A binder for this site on TsaE, a tRNA threonylcarbamoyladenosine biosynthesis protein from Hydrogenothermaceae, has to satisfy several kinds of chemistry at once. An exposed strand edge offers backbone hydrogen bonds, nearby hydrophobic side chains need cover, and charged and polar groups lie around them. The structures and binding effects described here are all computed, and none has been tested by experiment.

Target sequence: MEEKVLVKNLKELESFTQDFSKRLKGNEVILLEGDLGAGKTTFTKYLLKALGVEEEVTSPTFGIMNQYEGKNFDIYHLDMYRINSFDISDFIGKGLVIIEWPKENIDYKNVYKITINQLEDDSRLFIIEGG

Starting binder, 90 residues: MSLQALLREAKERVERREFPSEEERAAFLADALTEILRRAGYDVDAAKMRRIFSRLAEGGLVPVKPKGNVVTFAYYKDGKEKDRLEIRLR

Modelled complex:
């Protein structure tokens, strides 16, 4: 099922991520797609803040997976840009897994695919599939 | 300075360069992390840092988990933890 959310500014992004966070149980994989500068890391920063992460959130380093302690569950943040393949099986079900630049679909029941499109007026259209 | 800011500095150093091989990129990342973390006050064994990150040339992932004054680096490949290193803020 596909949902579309128009986000016009950072205040709306905060509201969106707060609402979206309420749908998360800590066993999901989020696949983030969008061109460079579309807002993948910014979305992740706001979502993790809504999930109780107090520390600075940055795009992960190549081959490194950043792990955060959220209020209710752990969060793993991965960037696949320079990784040809991956195996996240040890982390599925142990927390929320967020993957920037996914290179393959995940055969798992709790997957969100979120595409971020930057529009001409600098707003963002979020296309959410799955869940 | 947060761990995430230190990791970002290492990422930026790697991104400023081209490397002839994945082995050389992984070694450079290990050395950059060692220097940056030591500057921030962590007790880092350079040889152990090289051991963990050199394996990135073989593929796999290194989850980085902070808890209190300890940071854990774990190397995973093929769904299994193959190696582990903990460093401590002095």
């Amino acid at each position: 099922m596909e949902e579309k959310v128009l986000v016009k500014n950072l205040k709306e992004l905060e509201s969106f991520t707060q609402d979206f966070s309420k749908r998360l149980k800590g066993n999901e994989v989020i696949l983030l797609e969008g061109d460079l500068g579309a807002g993948k890391t910014t979305f992740t920063k706001y979502l993790l803040k809504a999930l109780g992460v107090e520390e600075e959130v940055t795009s992960p380093t190549f081959g490194i997976m950043n792990q955060y302690e959220g209020k209710n569950f752990d969060i793993y943040h991965l960037d696949m840009y320079r990784i040809n393949s991956f195996d996240i099986s040890d982390f599925i079900g142990k927390g929320l897994v967020i993957i920037e630049w996914p290179k393959e679909n995940i055969d798992y029941k709790n997957v969100y695919k979120i595409t971020i499109n930057q529009l001409e007026d600098d707003s963002r259209l979020f296309i959410i599939e799955g869940g | 300075m947060s761990l995430q800011a230190l990791l970002r500095e290492a990422k930026e150093r790697v991104e400023r360069r081209e490397f002839p091989s994945e082995e050389e990129r992984a070694a450079f990342l290990a050395d950059a992390l060692t220097e940056i973390l030591r500057r921030a006050g962590y007790d880092v064994d350079a040889a152990k840092m090289r051991r963990i990150f050199s394996r990135l040339a073989e593929g796999g992932l290194v989850p980085v988990k902070p808890k209190g004054n300890v940071v854990t680096f774990a190397y995973y490949k093929d769904g299994k933890e193959k190696d582990r290193l903990e460093i401590r803020l002095r």

At the start, the binder's first strand pairs with the target backbone at G63, M65 and Q67, while its first helix lies along target residues E56 to F62. Every edit is to the binder.

## Variant 1

R8→M/L29→K scores below the starting design. Binder R8 originally grazes target E56, and L29 lies at the fringe of target T61, F62 and I64. The variant has no reliable pose, so its contacts are unknown. Losing a positive charge near an acid could hurt, as could adding one beside hydrophobic groups.

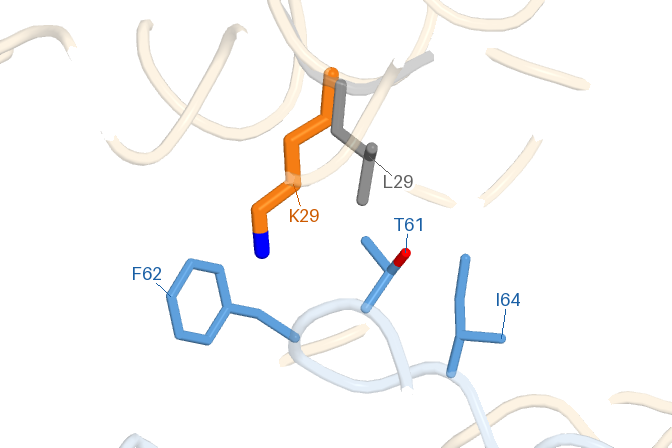
L29→K, laid onto the earlier pose near target T61, F62 and I64, with the old side chain gray, the new one orange and target residues blue. Throughout, dashed lines are the polar contacts of just the one model drawn; a bond that most other predictions lack is treated as absent in the text.

## Variant 2

A5→M/R8→F ranks about level with the starting design. Both helix positions previously only brush target E56. Now M5 rests against it and F8 against target T58, but binder S2 loses its hydrogen bond to E56 and V64 its backbone bond to target Q67. The gains and losses may cancel, and the start remains the running best.

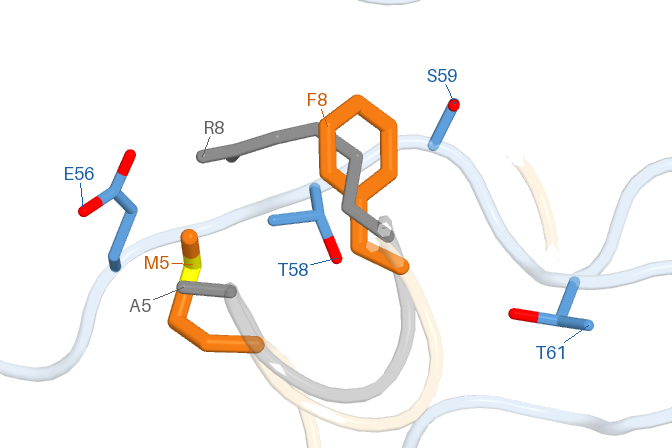
A5→M/R8→F beside target E56, T58, S59 and T61.

## Variant 3

F53→Y is a poorer predicted binder. Binder F53, on the third helix, lies against target I64, and the tyrosine version cannot be placed with confidence. The only addition is a hydroxyl, which may be costly in nonpolar surroundings.

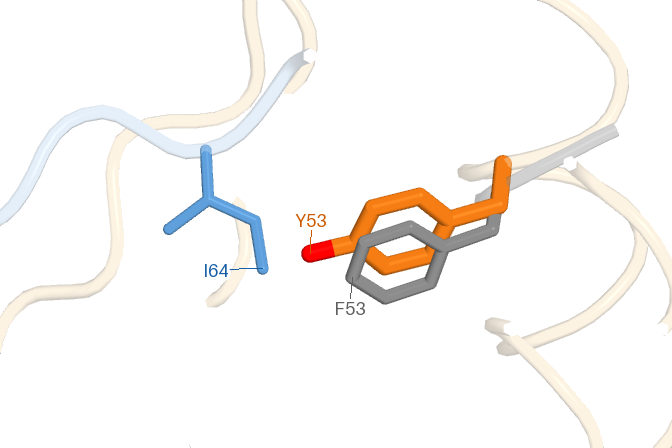
F53→Y next to target I64.

## Variant 4

K65→S is disfavored by the calculation. Binder K65 extends from the pairing strand to lie along target Q67. Serine is probably too short to do the same, though the model gives no dependable pose to check.

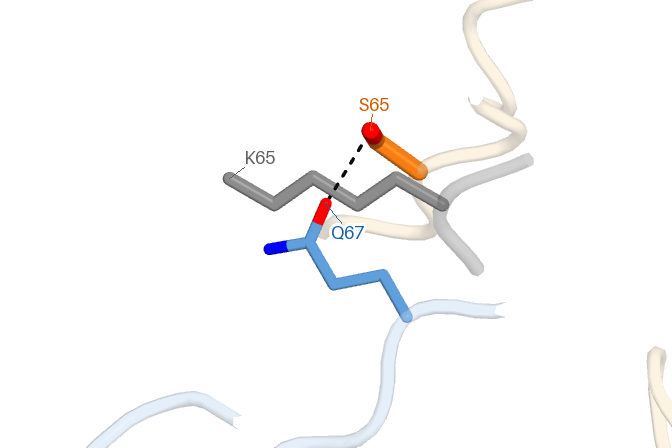
K65→S next to target Q67.

## Variant 5

P63→N scores far above the starting design and becomes the running best. The proline in the binder's pairing strand touches target M65 and F91. Asparagine keeps the M65 contact and hydrogen-bonds to target Q67, while binder Y76 gains contact with target F86. The new bond is a plausible cause, and removing proline's backbone constraint may also suit the strand.

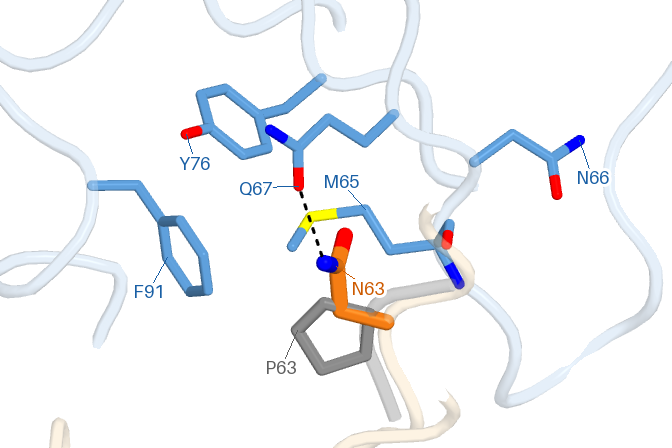
P63→N among target M65, N66, Q67, Y76 and F91.

## Variant 6

N63→Q ranks far lower than the running best. Binder N63 covers target M65 and bonds to Q67, whereas the glutamine variant finds no trustworthy pose. Both residues carry an amide, so the extra methylene suggests that reach and geometry matter here.

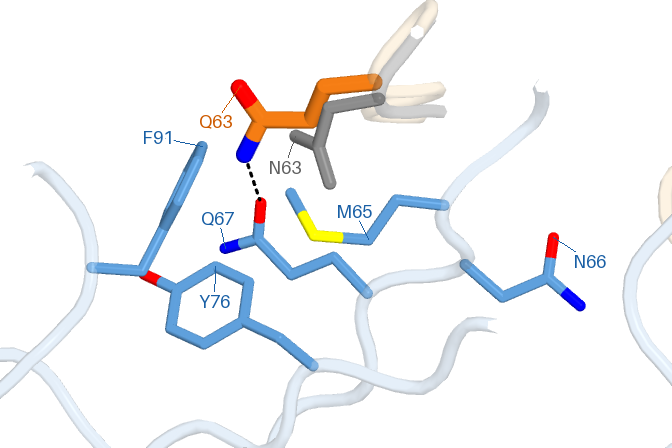
N63→Q with target M65, N66, Q67, Y76 and F91.

## Variant 7

L56→R/Y76→R is markedly inferior by the score. Binder position 56 trades packing on target G63 for a hydrogen bond to the backbone of target F62. Binder position 76 keeps target F91, leaves F86 and forms a salt bridge with D90. Binder Q4 also loses its bond to target T58. The new polar contacts apparently fail to repay what is lost.

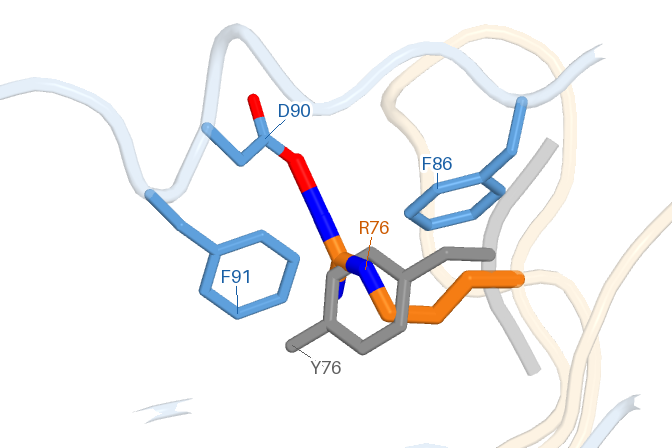
Binder Y76→R near target F86, D90 and F91.

## Variant 8

Q4→M/F53→L scores about the same as the running best, which stays in place. Binder Q4 hydrogen-bonds to target T58, N66 and Y68; methionine gives up these bonds but packs against E56, N66 and Y68. Binder L53 draws back from target I64, which binder V62 now contacts in place of V64. Packing may substitute for the bonds, or the two edits may offset each other.

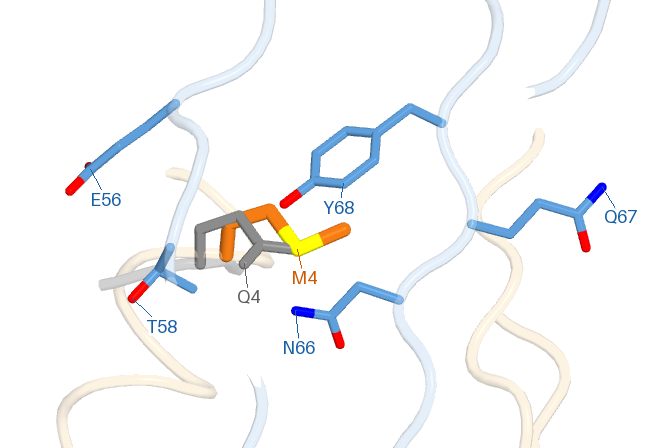
Q4→M among target E56, T58, N66, Q67 and Y68.

## Variant 9

K11→N/Y76→K is strongly disfavored by the calculation. The shorter N11 still touches target T61 but loses the lysine's hydrogen bond to target S59. Binder K76 pairs with target D90 and keeps F91 while losing F86. Binder Q4 also drops its bonds to target T58 and Y68. Again a salt bridge to D90 is not enough, although either edit could cause the decline.

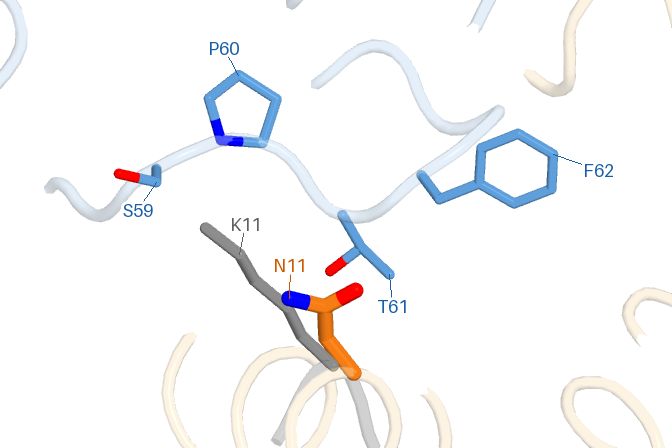
K11→N beside target S59, P60, T61 and F62.

## Variant 10

E22→D/L61→I is a better predicted binder, and both edits are carried forward. Binder position 22 exchanges a salt bridge with target R82 for contact with F62. Binder I61 keeps the leucine's contacts with target M65 and F86 and adds G63 and L78. Binder A26 and L29 now meet target F62 and I64 respectively, and E15 bonds to target T61. Broader hydrophobic coverage may explain the gain, which cannot be assigned to one edit.

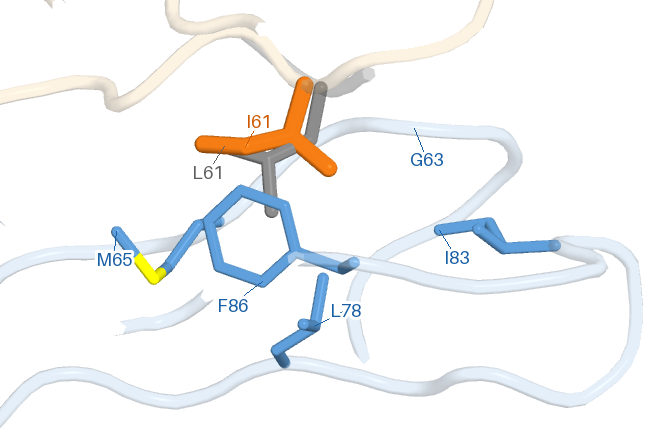
L61→I among target G63, M65, L78, I83 and F86.

## Variant 11

A5→K/R25→W ranks below the new running best. Binder K5 reaches target E56, which alanine only skims, but forms no salt bridge. W25 keeps the arginine's contact with target F62 and removes a positive charge near target R82. However, the contacts just gained by binder E15, A26 and L29 disappear, so the bulky indole may disturb how the helices sit.

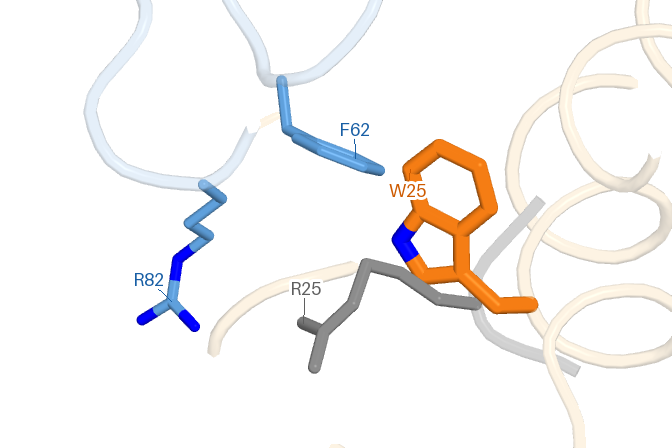
R25→W beside target F62 and R82.

## Variant 12

R8→F/L56→S scores far below the running best. By now binder R8 forms a salt bridge with target E56, and phenylalanine retains only its contact with T58. Serine gives up binder L56's hold on target F62 and G63. Since F8 appeared in the level-scoring variant 2, suspicion falls on S56, but R8 had no salt bridge to lose then.

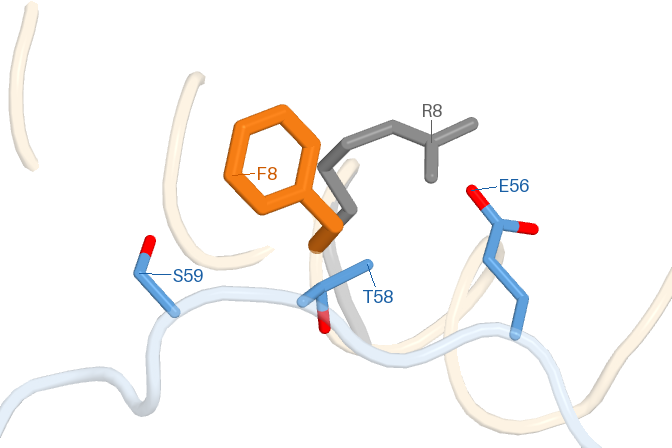
R8→F near target E56, T58 and S59.

## Variant 13

A26→I is inferior by the score. Either residue on the binder's second helix touches target F62. With isoleucine, binder K11 and E15 lose their hydrogen bonds to target S59 and T61, and binder L29 leaves target I64 as V64 reaches it. The larger, branched side chain probably crowds a spot that alanine already fills.

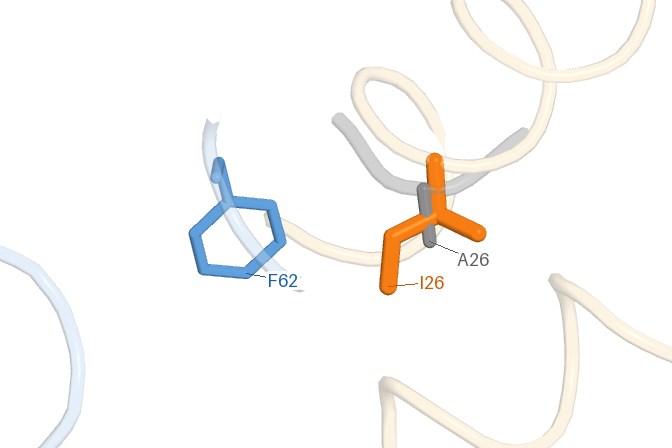
A26→I against target F62.

## Variant 14

Q4→R/V62→I ranks lower than the running best. Binder R4 gains a salt bridge to target E55 and bonds to N66 and the Q67 backbone, but loses glutamine's bonds to T58 and Y68. Binder I62 preserves the strand pairing with target G63 and M65. Binder K11 and E15 lose their bonds and A26 leaves target F62, suggesting that local gains come with a poorer fit elsewhere.

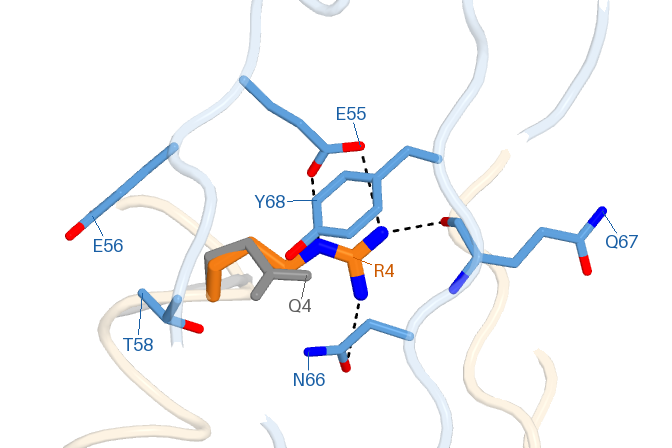
Q4→R among target E55, E56, T58, N66, Q67 and Y68.

## Variant 15

I61→W/G79→H is a much poorer predicted binder. Binder I61 nestles among target G63, M65, L78 and F86, while loop residue G79 hardly reaches target D87 and D90. No credible pose emerges for the variant. Tryptophan may overfill the hydrophobic patch, or the loop may need glycine's flexibility.

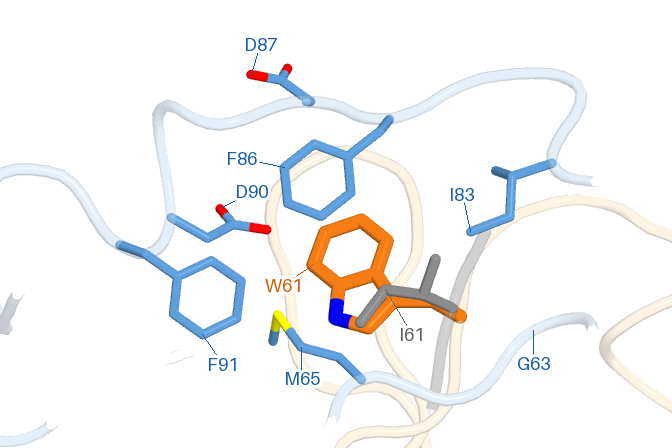
I61→W with target G63, M65, I83, F86, D87, D90 and F91.

## Variant 16

V14→I/F53→L is favored by the calculation and becomes the running best. Binder V14 no longer has a consistent target contact, and the longer isoleucine reaches target F62. L53 loosens the phenylalanine's contact with target I64, while binder V62 picks up I64 and K11 settles against target S59. F53→L was also part of level-scoring variant 8, which hints that I14 helps, though neither edit is tested alone.

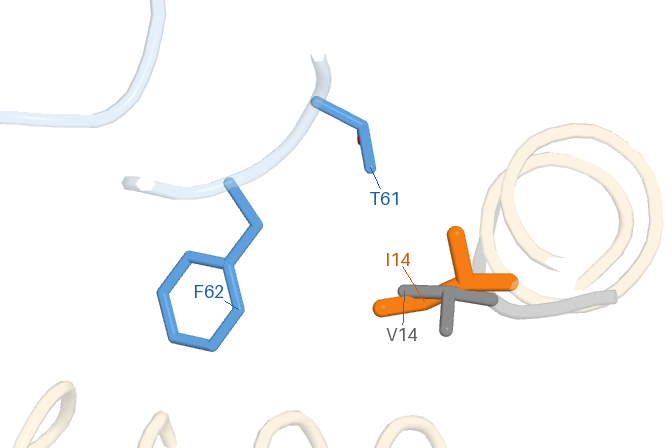
V14→I near target T61 and F62.

## Variant 17

L56→F/P66→F scores well below the running best. Binder F56 touches target F62 and G63 just as leucine does, and position 66 stays peripheral to target E55 and Q67. Binder I14 loses target F62, while L29 and V62 lose target I64. The added bulk may displace neighbors that already fit.

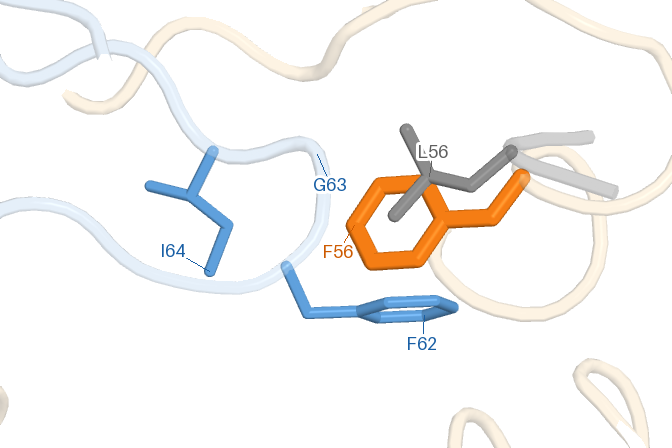
L56→F beside target F62, G63 and I64.

## Variant 18

Q4→L/K80→V is heavily disfavored by the calculation. Binder L4 lies against target E55, E56 and Y68 but cannot make glutamine's hydrogen bonds to T58 and Y68. Position 80 remains marginal to target D90, and binder I14 slips off target F62. Methionine also lacked those bonds in variant 8 without a net penalty, so their loss is an incomplete explanation.

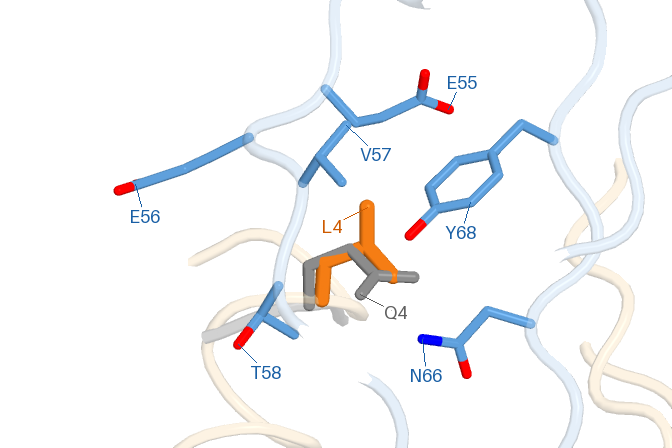
Q4→L among target E55, E56, V57, T58, N66 and Y68.

## Variant 19

Y76→D ranks far lower than the running best. Binder Y76 lies across target D90 and F91. Aspartate touches target F86 and F91 but puts a negative charge close to D90, and binder K11 loses some contact with target S59. Repulsion probably contributes, though the results with arginine and lysine suggest that losing the neutral aromatic ring matters too.

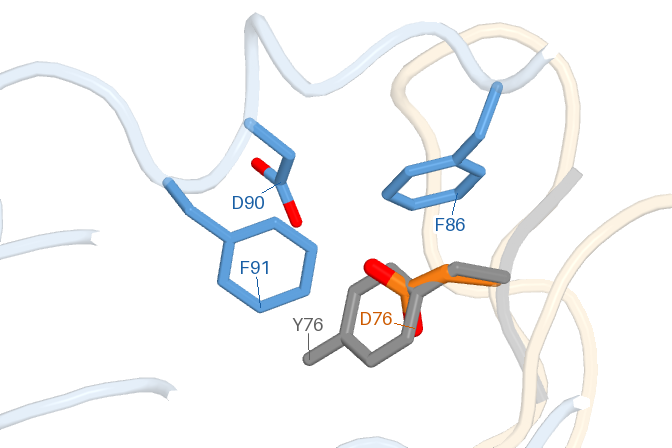
Binder Y76→D near target F86, D90 and F91.

## What the target asks of a binder

The best design overall is variant 16, which carries V14→I/E22→D/F53→L/L61→I/P63→N. It scores far above the start, and its interface is modeled with confidence.

Final binder: MSLQALLREAKERIERREFPSDEERAAFLADALTEILRRAGYDVDAAKMRRILSRLAEGGIVNVKPKGNVVTFAYYKDGKEKDRLEIRLR

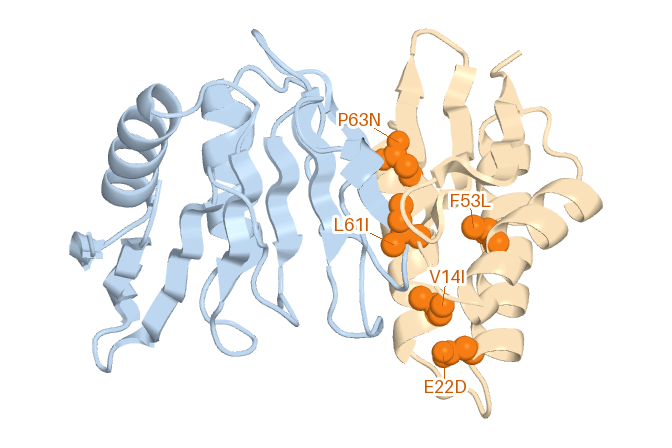
The whole final complex, with the target pale blue, the binder pale orange and side chains that differ from the start as orange spheres.

The predictions favor a paired strand at the center, with binder V62 and V64 bonding to the backbone of target G63, M65 and Q67. Its side chains matter too: a short amide at 63 to bond with target Q67, a long lysine at 65 to lie along it, and isoleucine at 61 to cover target M65, L78 and F86. Asparagine at 63 is the clearest single gain.

Around target F62 and I64, the calculation prefers closely fitted packing, with binder I14, A26, L29 and L56 joined by D22 and R25. At the margins, the favored design keeps polar Q4 for target T58 and Y68, positive R8 for E56, long K11 for the S59 backbone, and aromatic Y76 over target D90 and F91.

The predictions argue against lengthening binder N63, shortening K65, adding a hydroxyl at 53, enlarging A26 or placing a charge at 76. Variants that replace L56 or put tryptophan at 25 or 61 also rank lower, though always with a second edit. In these models, a new salt bridge or a larger side chain is no advantage when it costs the fit of its neighbors.